Biochemist: The target is a Sphingomonadales protein with an alkaline proteinase inhibitor/outer membrane lipoprotein Omp19 domain.

Its sequence: MRLWAAGALVAAMGTTPAHAQEIVGDMAGPYQIVPTDGGPACGIQLTAEPIGKAWRARPDASCAARVGASAGVVAWEPMDGILLLDARGKPAMTFIEDETALPASPDLQAPKHYLVPRITGYTHLPQPSELVGRWTLRRKGRAPCVLTFTATPAYSSAPRRGVTLGKGCAGSPLPARLTRWSMEDMKIMLWGPGDDMLALAPVADNRYVAEPGRWELSR

The starting 94-residue minibinder: MLRYRLLKDTPDERRYIIEVEVNGKPAEARVVMRRRAESETFYRFEISIDIVDAKTGKLLGELRVRKRLPSPPWPFKLPALRLVRRLVRFLEAR

Computed backbone of the complex, before any changes:
């Protein structure tokens, strides 16, 4: 579009408002759909290419088998949550967008799914039994802290399980005060009293990072 | 139908304007999303939304969200479109 054409602005699609196009261009990119039941994640490209009243979505070839509801998805829409749409323009998957939570499906009847920006090397949401065992918690300039996630629940209704601190964990208040772990919103949470906690986001399978303080948890 | 203009996009701050309507009248949602490390374990996360009349610049409404979080919100890169829509609906219901 040229500057000398002031007063007449025509979008390339002709049917899509310029505002909707600009938001979509900002949000477009590689994503993944992550089932909360531990099934394999699959990639999906959300594009800024118009298709009817929505924008083209391109699930990876593996999505039909891994996330059955995605099989007919051809489009997406950010206007009322994040909607993945079939060829008839009907929602096939819906993700509730919130300012502080992952975009997640509201469905109680099927496994919940997250829709997140793609994490290279992240294949699935691990279930708690997969996380049990030895981990190393690192921070630059410190000795590695070896710790063990146990399967023992803290109490009957709590999702938190025990952490045994091993060699290298004497730093105070962290990691020395950590006593529990849990998986919450795709993050490994390490818990101590009060504010003595770390929220570690996945950067790959078995590799998690807390950005403040640059803590890394891996095995 | 509504124009979105990104004014700043850094790892710690997004600023943008979304053109909206309030009771059929043109308005602007002026959004600032910021994060700042408070410690080795926590961020301060803030979202500020002002809805202003497009013609006069008069403030029609505002929303402030402040959170102390151990990690950035996952949708930090995404527009706070749902919050903007909620504020618009609140203003229209008055």
């Amino acid at each position: 579009m040229r500057l000398w054409a002031a007063g007449a602005l025509v979008a390339a699609m002709g049917t899509t408002p310029a505002h909707a196009q600009e938001i979509v261009g900002d949000m477009a990119g590689p994503y993944q759909i992550v089932p909360t039941d531990g099934g394999p994640a699959c990639g999906i490209q959300l594009t800024a290419e118009p298709i009817g009243k929505a924008w083209r979505a391109r699930p990876d070839a593996s999505c039909a088998a891994r996330v059955g509801a995605s099989a007919g998805v051809v489009a997406w829409e950010p206007m009322d949550g994040i909607l993945l749409l079939d060829a008839r323009g009907k929602p096939a998957m819906t993700f509730i967008e919130d300012e502080t939570a992952l975009p997640a499906s509201p469905d109680l009847q099927a496994p919940k799914h997250y829709l997140v920006p793609r994490i290279t090397g992240y294949t699935h949401l691990p279930q708690p039994s997969e996380l049990v065992g030895r981990w190393t918690l690192r921070r630059k300039g410190r000795a590695p802290c070896v710790l063990t996630f146990t399967a023992t629940p803290a109490y009957s209704s709590a999702p938190r399980r025990g952490v045994t601190l091993g060699k290298g964990c004497a730093g105070s208040p962290l990691p020395a005060r950590l006593t529990r772990w849990s998986m919450e919103d795709m993050k490994i949470m390490l818990w101590g009293p009060g504010d003595d906690m770390l929220a570690l986001a996945p950067v790959a399978d078995n590799r998690y990072v807390a950005e403040p303080g640059r803590w890394e948890l891996s095995r | 139908m509504l124009r979105y203009r990104l004014l700043k996009d850094t790892p710690d701050e997004r600023r943008y304007i979304i053109e909206v309507e309030v009771n059929g009248k043109p308005a602007e949602a002026r959004v600032v999303m910021r994060r700042r490390a408070e410690s080795e374990t926590f961020y301060r996360f803030e979202i500020s939304i002002d809805i202003v009349d497009a013609k006069t610049g008069k403030l029609l409404g505002e929303l402030r969200v402040r959170k102390r979080l151990p990690s950035p919100p996952w949708p930090f890169k995404l527009p706070a479109l749902r919050l903007v829509r909620r504020l618009v609906r609140f203003l229209e219901a008055r």

What is the site like?

Structural biologist: The target offers nonpolar residues such as Ile23, Leu102 and Met197 among charged ones such as Asp26, Glu99 and Arg139. All structures and outcomes here are computed predictions, with no lab measurement behind them.

Biochemist: Suppose the binder takes Tyr4Asn, Val65Ile, Pro72Ala and Ala80Ser. Is that an upgrade?

Structural biologist: Yes, a predicted upgrade, making this candidate the running best. Asn4 trades tyrosine's hydrogen bond to target Asp26 for one to the target's His19 backbone, and the larger Ile65 rests against target Glu99. The binder shifts, pairing its Arg82 with target Asp80. No single replacement can take the credit.

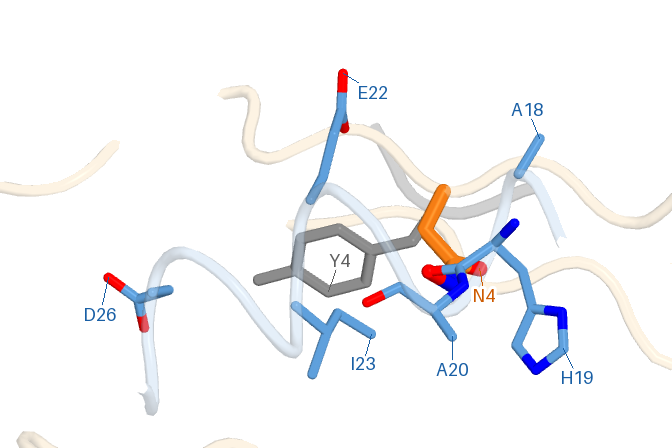
Tyr4Asn, with the old side chain gray, the new orange, and target residues including His19, Ile23 and Asp26 blue. In every panel, a dashed line is a polar contact in that particular model; the text follows the consensus of the predictions, so the two can differ.

Biochemist: Rate Leu2Ile as positive, negative or null for affinity.

Structural biologist: Null, by prediction, so Leu2 stays. Neither side chain holds a lasting contact with the target.

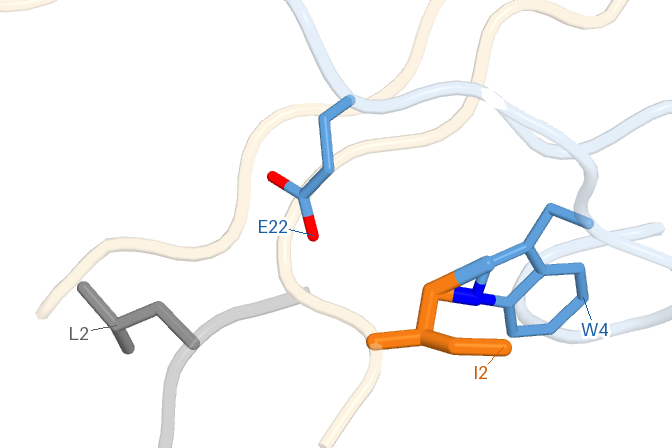
Leu2Ile with target Trp4 and Glu22, the old binder overlaid on the new pose.

Biochemist: Were the binder to carry Met1Ala, Arg5Thr, Ile65Tyr and Pro70Ile, how would it fare?

Structural biologist: Likely worse than the running best. Ile70 touches more of the target strands around Met197, but Tyr65 leaves target Glu99 for Thr100. Binder Lys67 loses its salt bridge to that glutamate, and binder Tyr16 leaves target Ile23. Those losses may outweigh the added packing.

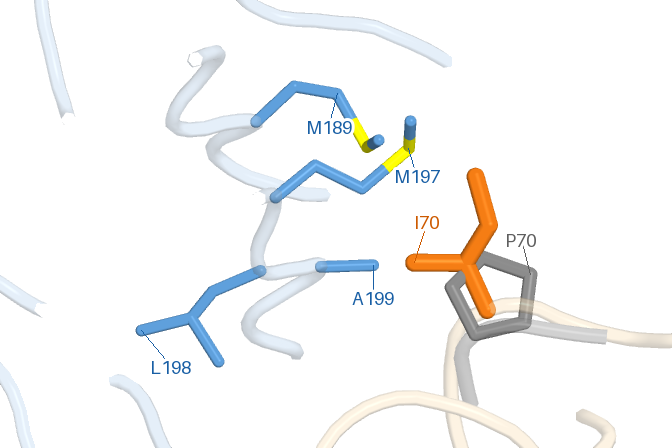
Pro70Ile with target Met189, Met197, Leu198 and Ala199.

Biochemist: Summarise the consequence of Asn4Phe, Leu6Val, Trp74Ser and Pro79Arg.

Structural biologist: Reduced predicted binding. Arg79 gains hydrogen bonds to the target's acidic loop, but little Ser74 cannot reproduce tryptophan's packing against target Leu102 and Val116. The salt bridge from binder Arg14 to target Asp26 also breaks. Either loss could contribute.

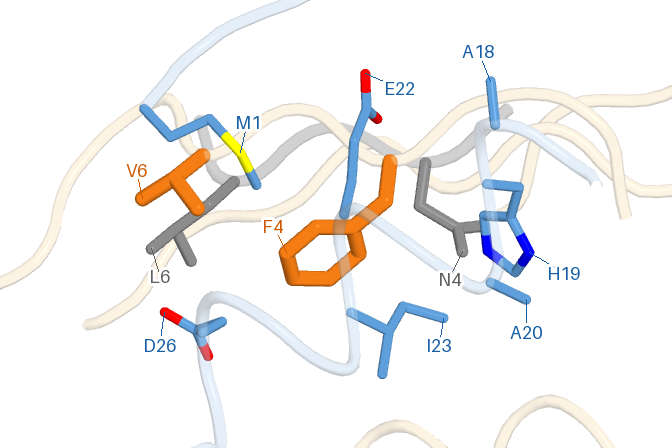
Asn4Phe and Leu6Val with target Glu22, Ile23 and Asp26.

Biochemist: Would Asn4Gln, Arg35Ser and Leu69Tyr be an upgrade?

Structural biologist: No, a predicted downgrade. Tyr69 settles against target Thr100, but Gln4 lacks the hydrogen bond to target His19, and Ser35 gives up a salt bridge to target Glu211. Glutamine's extra length may spoil asparagine's geometry.

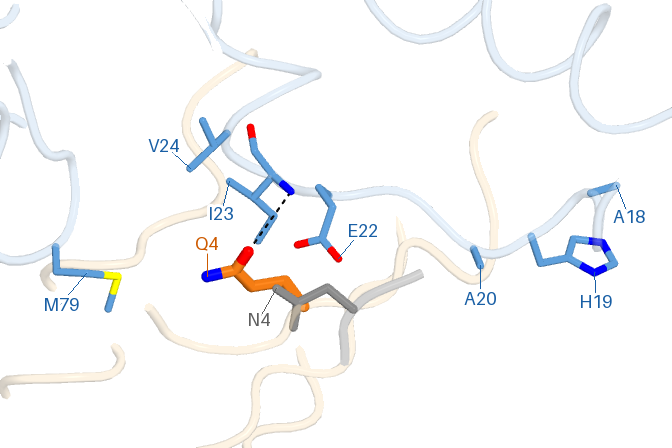
Asn4Gln with target His19, Glu22 and Ile23.

Biochemist: How do you rate Tyr16Phe, Glu40Leu, Ala72Phe and Lys77Glu?

Structural biologist: Strongly negative in the prediction, with no reliable placement of the binder. In the running best, loop residue Glu40 forms salt bridges with target Arg139 and Arg142. Leucine cannot, which makes it one suspect among the four.

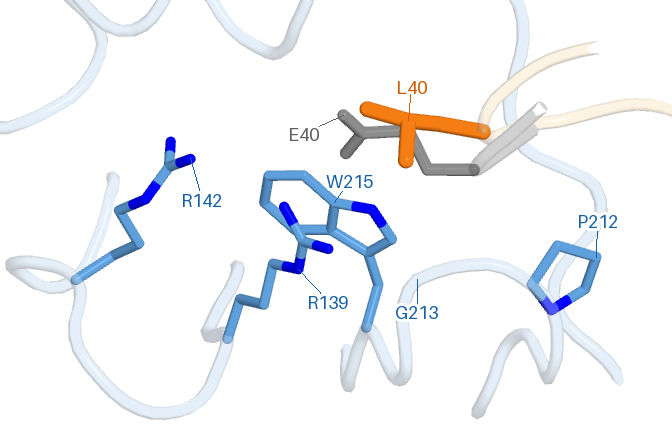
Glu40Leu with target Arg139, Arg142 and Gly213.

Biochemist: How would Leu81Lys alone fare?

Structural biologist: Likely far worse than the running best. This loop leucine lies against target Ile23 and Pro78, a nonpolar patch that probably tolerates charge poorly. The candidate's position is too uncertain to show what lysine touches.

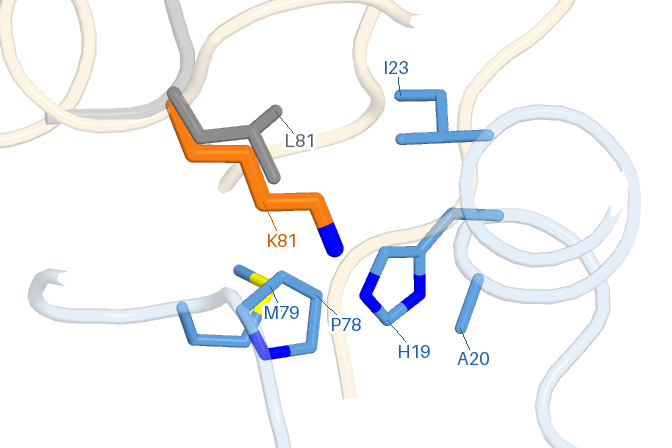
Leu81Lys overlaid on the earlier design's pose, with target Ile23, Pro78 and Met79.

Biochemist: Summarise the effect of Leu2Ala, Glu19Asp, Glu40Lys and Leu81Met.

Structural biologist: Greatly reduced predicted binding, without a dependable pose. Lys40 would bring positive charge toward the target's arginines, while Met81 may fit the nonpolar patch less well than leucine. Their effects cannot be separated.

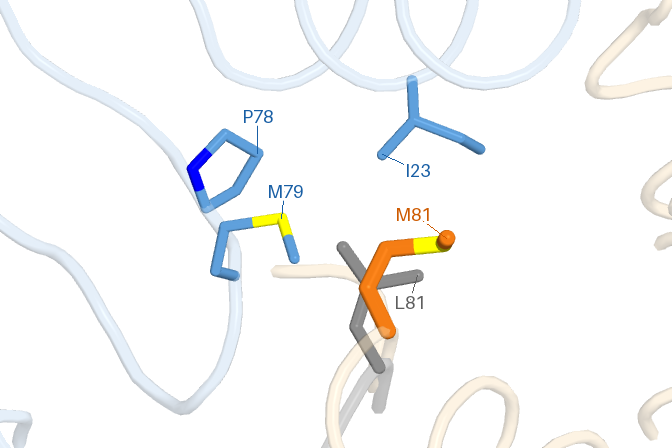
Leu81Met with target Ile23, Pro78 and Met79.

Biochemist: Suppose we swap in Arg3Glu, Ala72Ile and Pro75Tyr. An upgrade?

Structural biologist: No, the prediction is more of a wash, and none is kept. Tyr75 reaches target Leu102, but binder Leu6 loses its backbone hydrogen bond to target Glu22, perhaps cancelling the gain. Glu3 and Ile72 make no lasting contact.

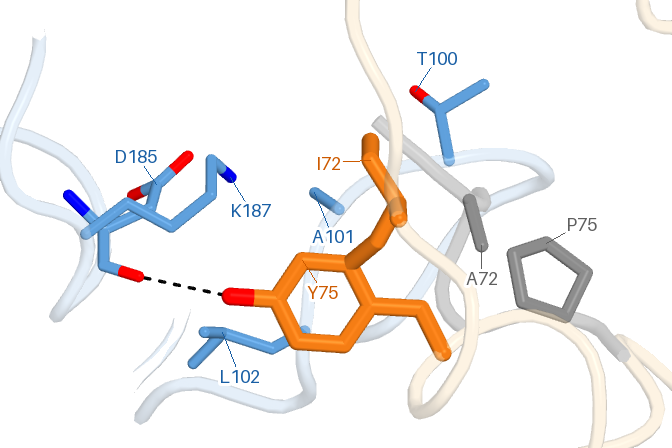
Pro75Tyr and Ala72Ile with target Leu102 and Lys187, the old binder overlaid on the new pose.

Biochemist: Rate Glu40Phe, Ile65Val and Leu69Tyr for affinity.

Structural biologist: Strongly negative, as modelled, and the new contacts are unresolved. Phe40 cannot form salt bridges with the target's arginines, and Val65 shortens a side chain that meets target Glu99. Losing binder Glu40 is a recurring suspect, though always in company.

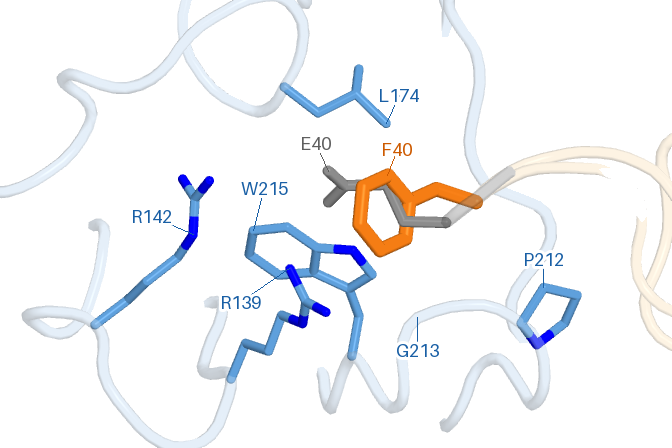
Glu40Phe with target Arg139, Arg142 and Gly213.

Biochemist: Were the binder to carry Leu2Ile, Leu6Phe and Leu81Gln, how would it compare?

Structural biologist: Likely worse than the running best. Gln81 keeps target Ile23 but loses target Pro78, consistent with that patch preferring leucine. Phe6 lies against target Asp26, whose salt bridge with binder Arg14 disappears.

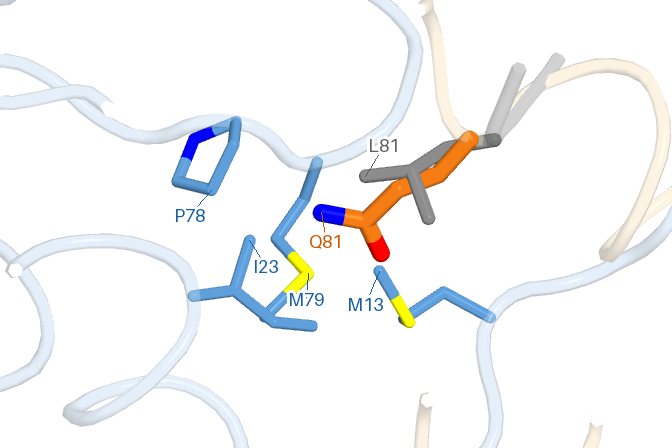
Leu81Gln with target Ile23, Pro78 and Met79.

Biochemist: What is the consequence of Asn4Tyr, Ile65Val, Ala72Pro and Phe76Leu?

Structural biologist: Reduced predicted binding. Three replacements restore starting residues. Tyr4 spreads over the target around Glu22 but lacks the bond to target His19, Val65 falls away from target Glu99, and Pro72 meets target Glu211. This supports the earlier replacements as a group, although Leu76, which makes no steady contact, could matter indirectly.

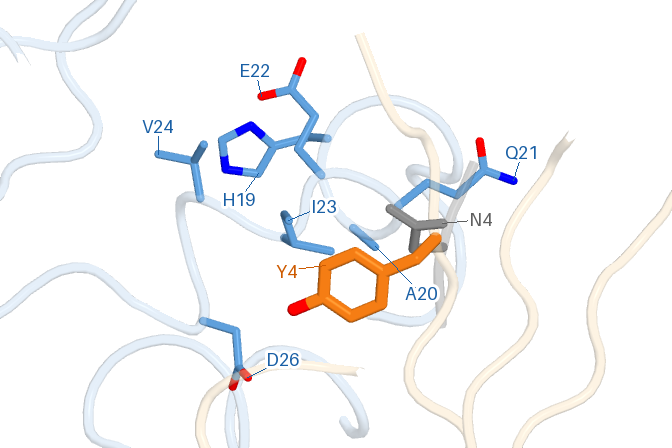
Asn4Tyr with target His19, Gln21, Glu22, Ile23 and Asp26.

Biochemist: Would Glu40Lys, Ala72Ser and Arg85Ile be an upgrade?

Structural biologist: No, a large predicted downgrade, leaving no trustworthy pose. Lys40 reverses the charge facing the target's arginines. In the binder's helix, Ile85 lacks arginine's means of hydrogen bonding to the target's Met79 backbone. Both could hurt.

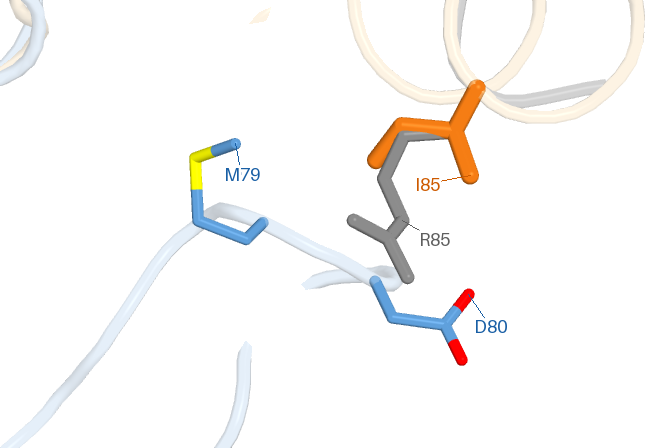
Arg85Ile overlaid on the earlier design's pose, with target Met79 and Asp80.

Biochemist: Is Ser71Gly positive, negative or null?

Structural biologist: Positive, by prediction, and it becomes the running best. Serine's hydrogen bond to target Lys187 goes, and glycine only grazes that residue, so the contacts don't explain the gain. The pose shifts, and glycine may allow the loop a more comfortable backbone shape.

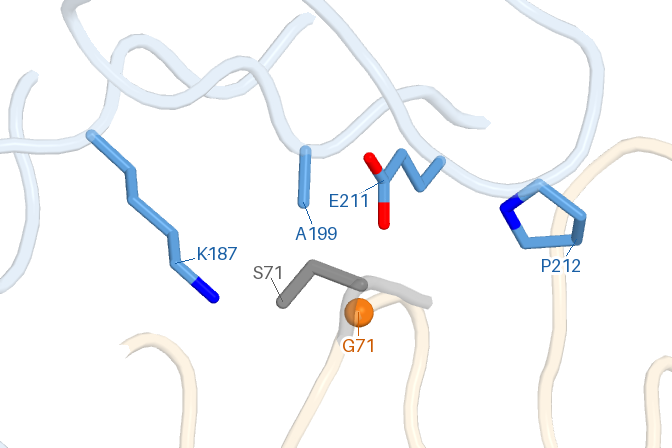
Ser71Gly with target Lys187 and Glu211.

Biochemist: How would Leu69Val fare against that running best?

Structural biologist: Likely on par, so Leu69 stays. Both side chains reach target Thr100 from a binder strand, suggesting either small nonpolar shape serves.

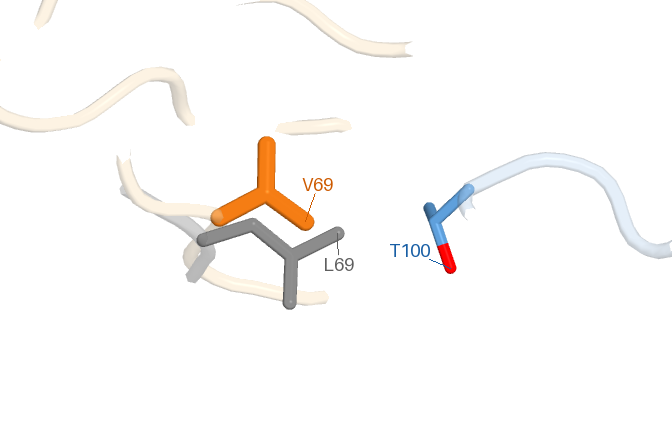
Leu69Val with target Thr100.

Biochemist: Summarise the consequence of Pro79Arg alone.

Structural biologist: Enhanced predicted binding, giving a new running best. Proline touches target Met27, whereas arginine lies along target Glu99 and Thr100 and hydrogen bonds to the former's backbone. Binder Ser80 also gains a backbone hydrogen bond to target Glu97. A long, positive donor plausibly suits this acidic loop. The same replacement appears in an earlier losing candidate, so companions or context can hide a benefit.

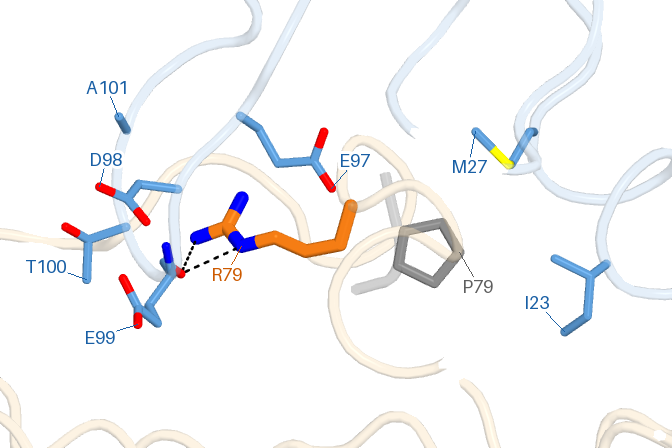
Pro79Arg with target Met27, Glu97, Glu99 and Thr100.

Biochemist: Suppose we swap in Lys77Arg. Is that an upgrade?

Structural biologist: No, a predicted downgrade. Arginine keeps the loop's contact with target Met27 and adds a salt bridge to target Asp26, but binder Ile47 loses target Glu99. The contacts don't clearly explain it, and an extra salt bridge guarantees nothing.

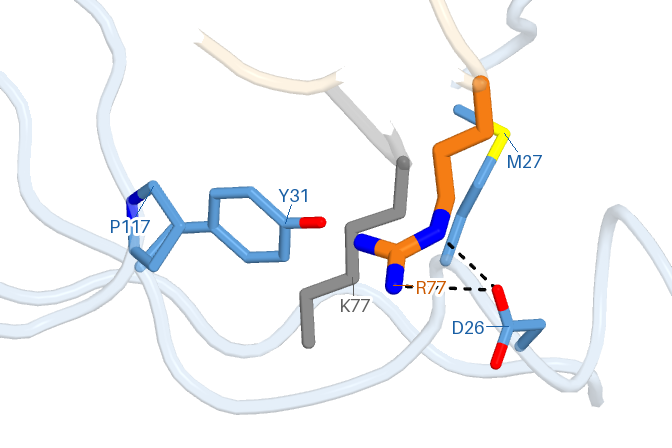
Lys77Arg with target Asp26 and Met27.

Biochemist: Rate Asp9Ser, Met33Arg and Phe42His for affinity.

Structural biologist: Positive, as computed, and all three strand replacements are kept. Ser9 hydrogen bonds to target Asp26, where aspartate puts two negative charges together. Arg33 only brushes target Glu99, and His42 preserves packing against target Asp195 and Met197. Relieved repulsion is plausible, but no candidate isolates it.

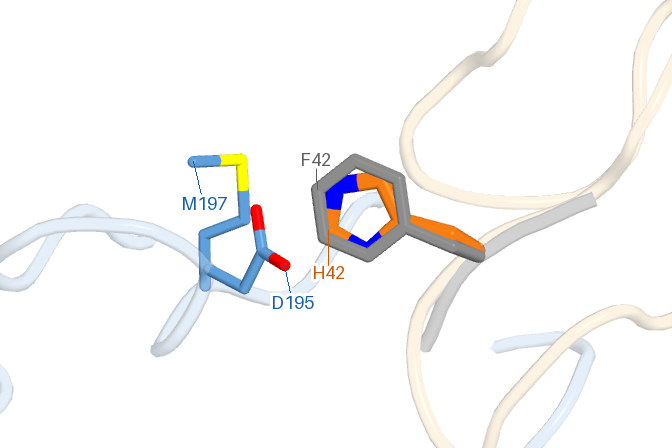
Phe42His with target Asp195 and Met197.

Biochemist: Which design is best overall?

Structural biologist: That candidate, predicted to be far better than the start, with a confidently modelled interface. It carries Tyr4Asn, Asp9Ser, Met33Arg, Phe42His, Val65Ile, Ser71Gly, Pro72Ala, Pro79Arg and Ala80Ser.

Its sequence: MLRNRLLKSTPDERRYIIEVEVNGKPAEARVVRRRRAESETHYRFEISIDIVDAKTGKLLGELRIRKRLPGAPWPFKLRSLRLVRRLVRFLEAR

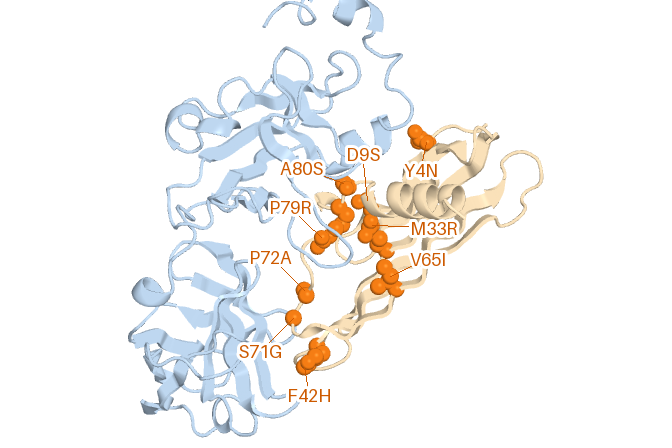
The whole final complex, with the target pale blue, the binder pale orange and side chains that differ from the start as orange spheres.

Biochemist: What does this target want from a binder?

Structural biologist: The clearest preferences come from single replacements in the binder's loop. The predictions favor flexible Gly71, Arg79 along the target's acidic loop, nonpolar Leu81 near target Pro78, and lysine over arginine at 77.

Grouped replacements suggest, less firmly, acidic Glu40 facing target Arg139, bulky Trp74 against target Leu102, and Ile65 against target Glu99. They also point to small hydrogen bonding residues, Asn4 and Ser9, beside target His19 and Asp26. In the modelled complex, binder Arg14, Lys67, Arg68 and Arg82 supply positive partners for target Asp26, Glu99, Asp195 and Asp80, respectively.

The predictions argue against lysine at binder position 81 and, more tentatively, against removing the acid at 40, shrinking 74 or leaving a negative charge at 9.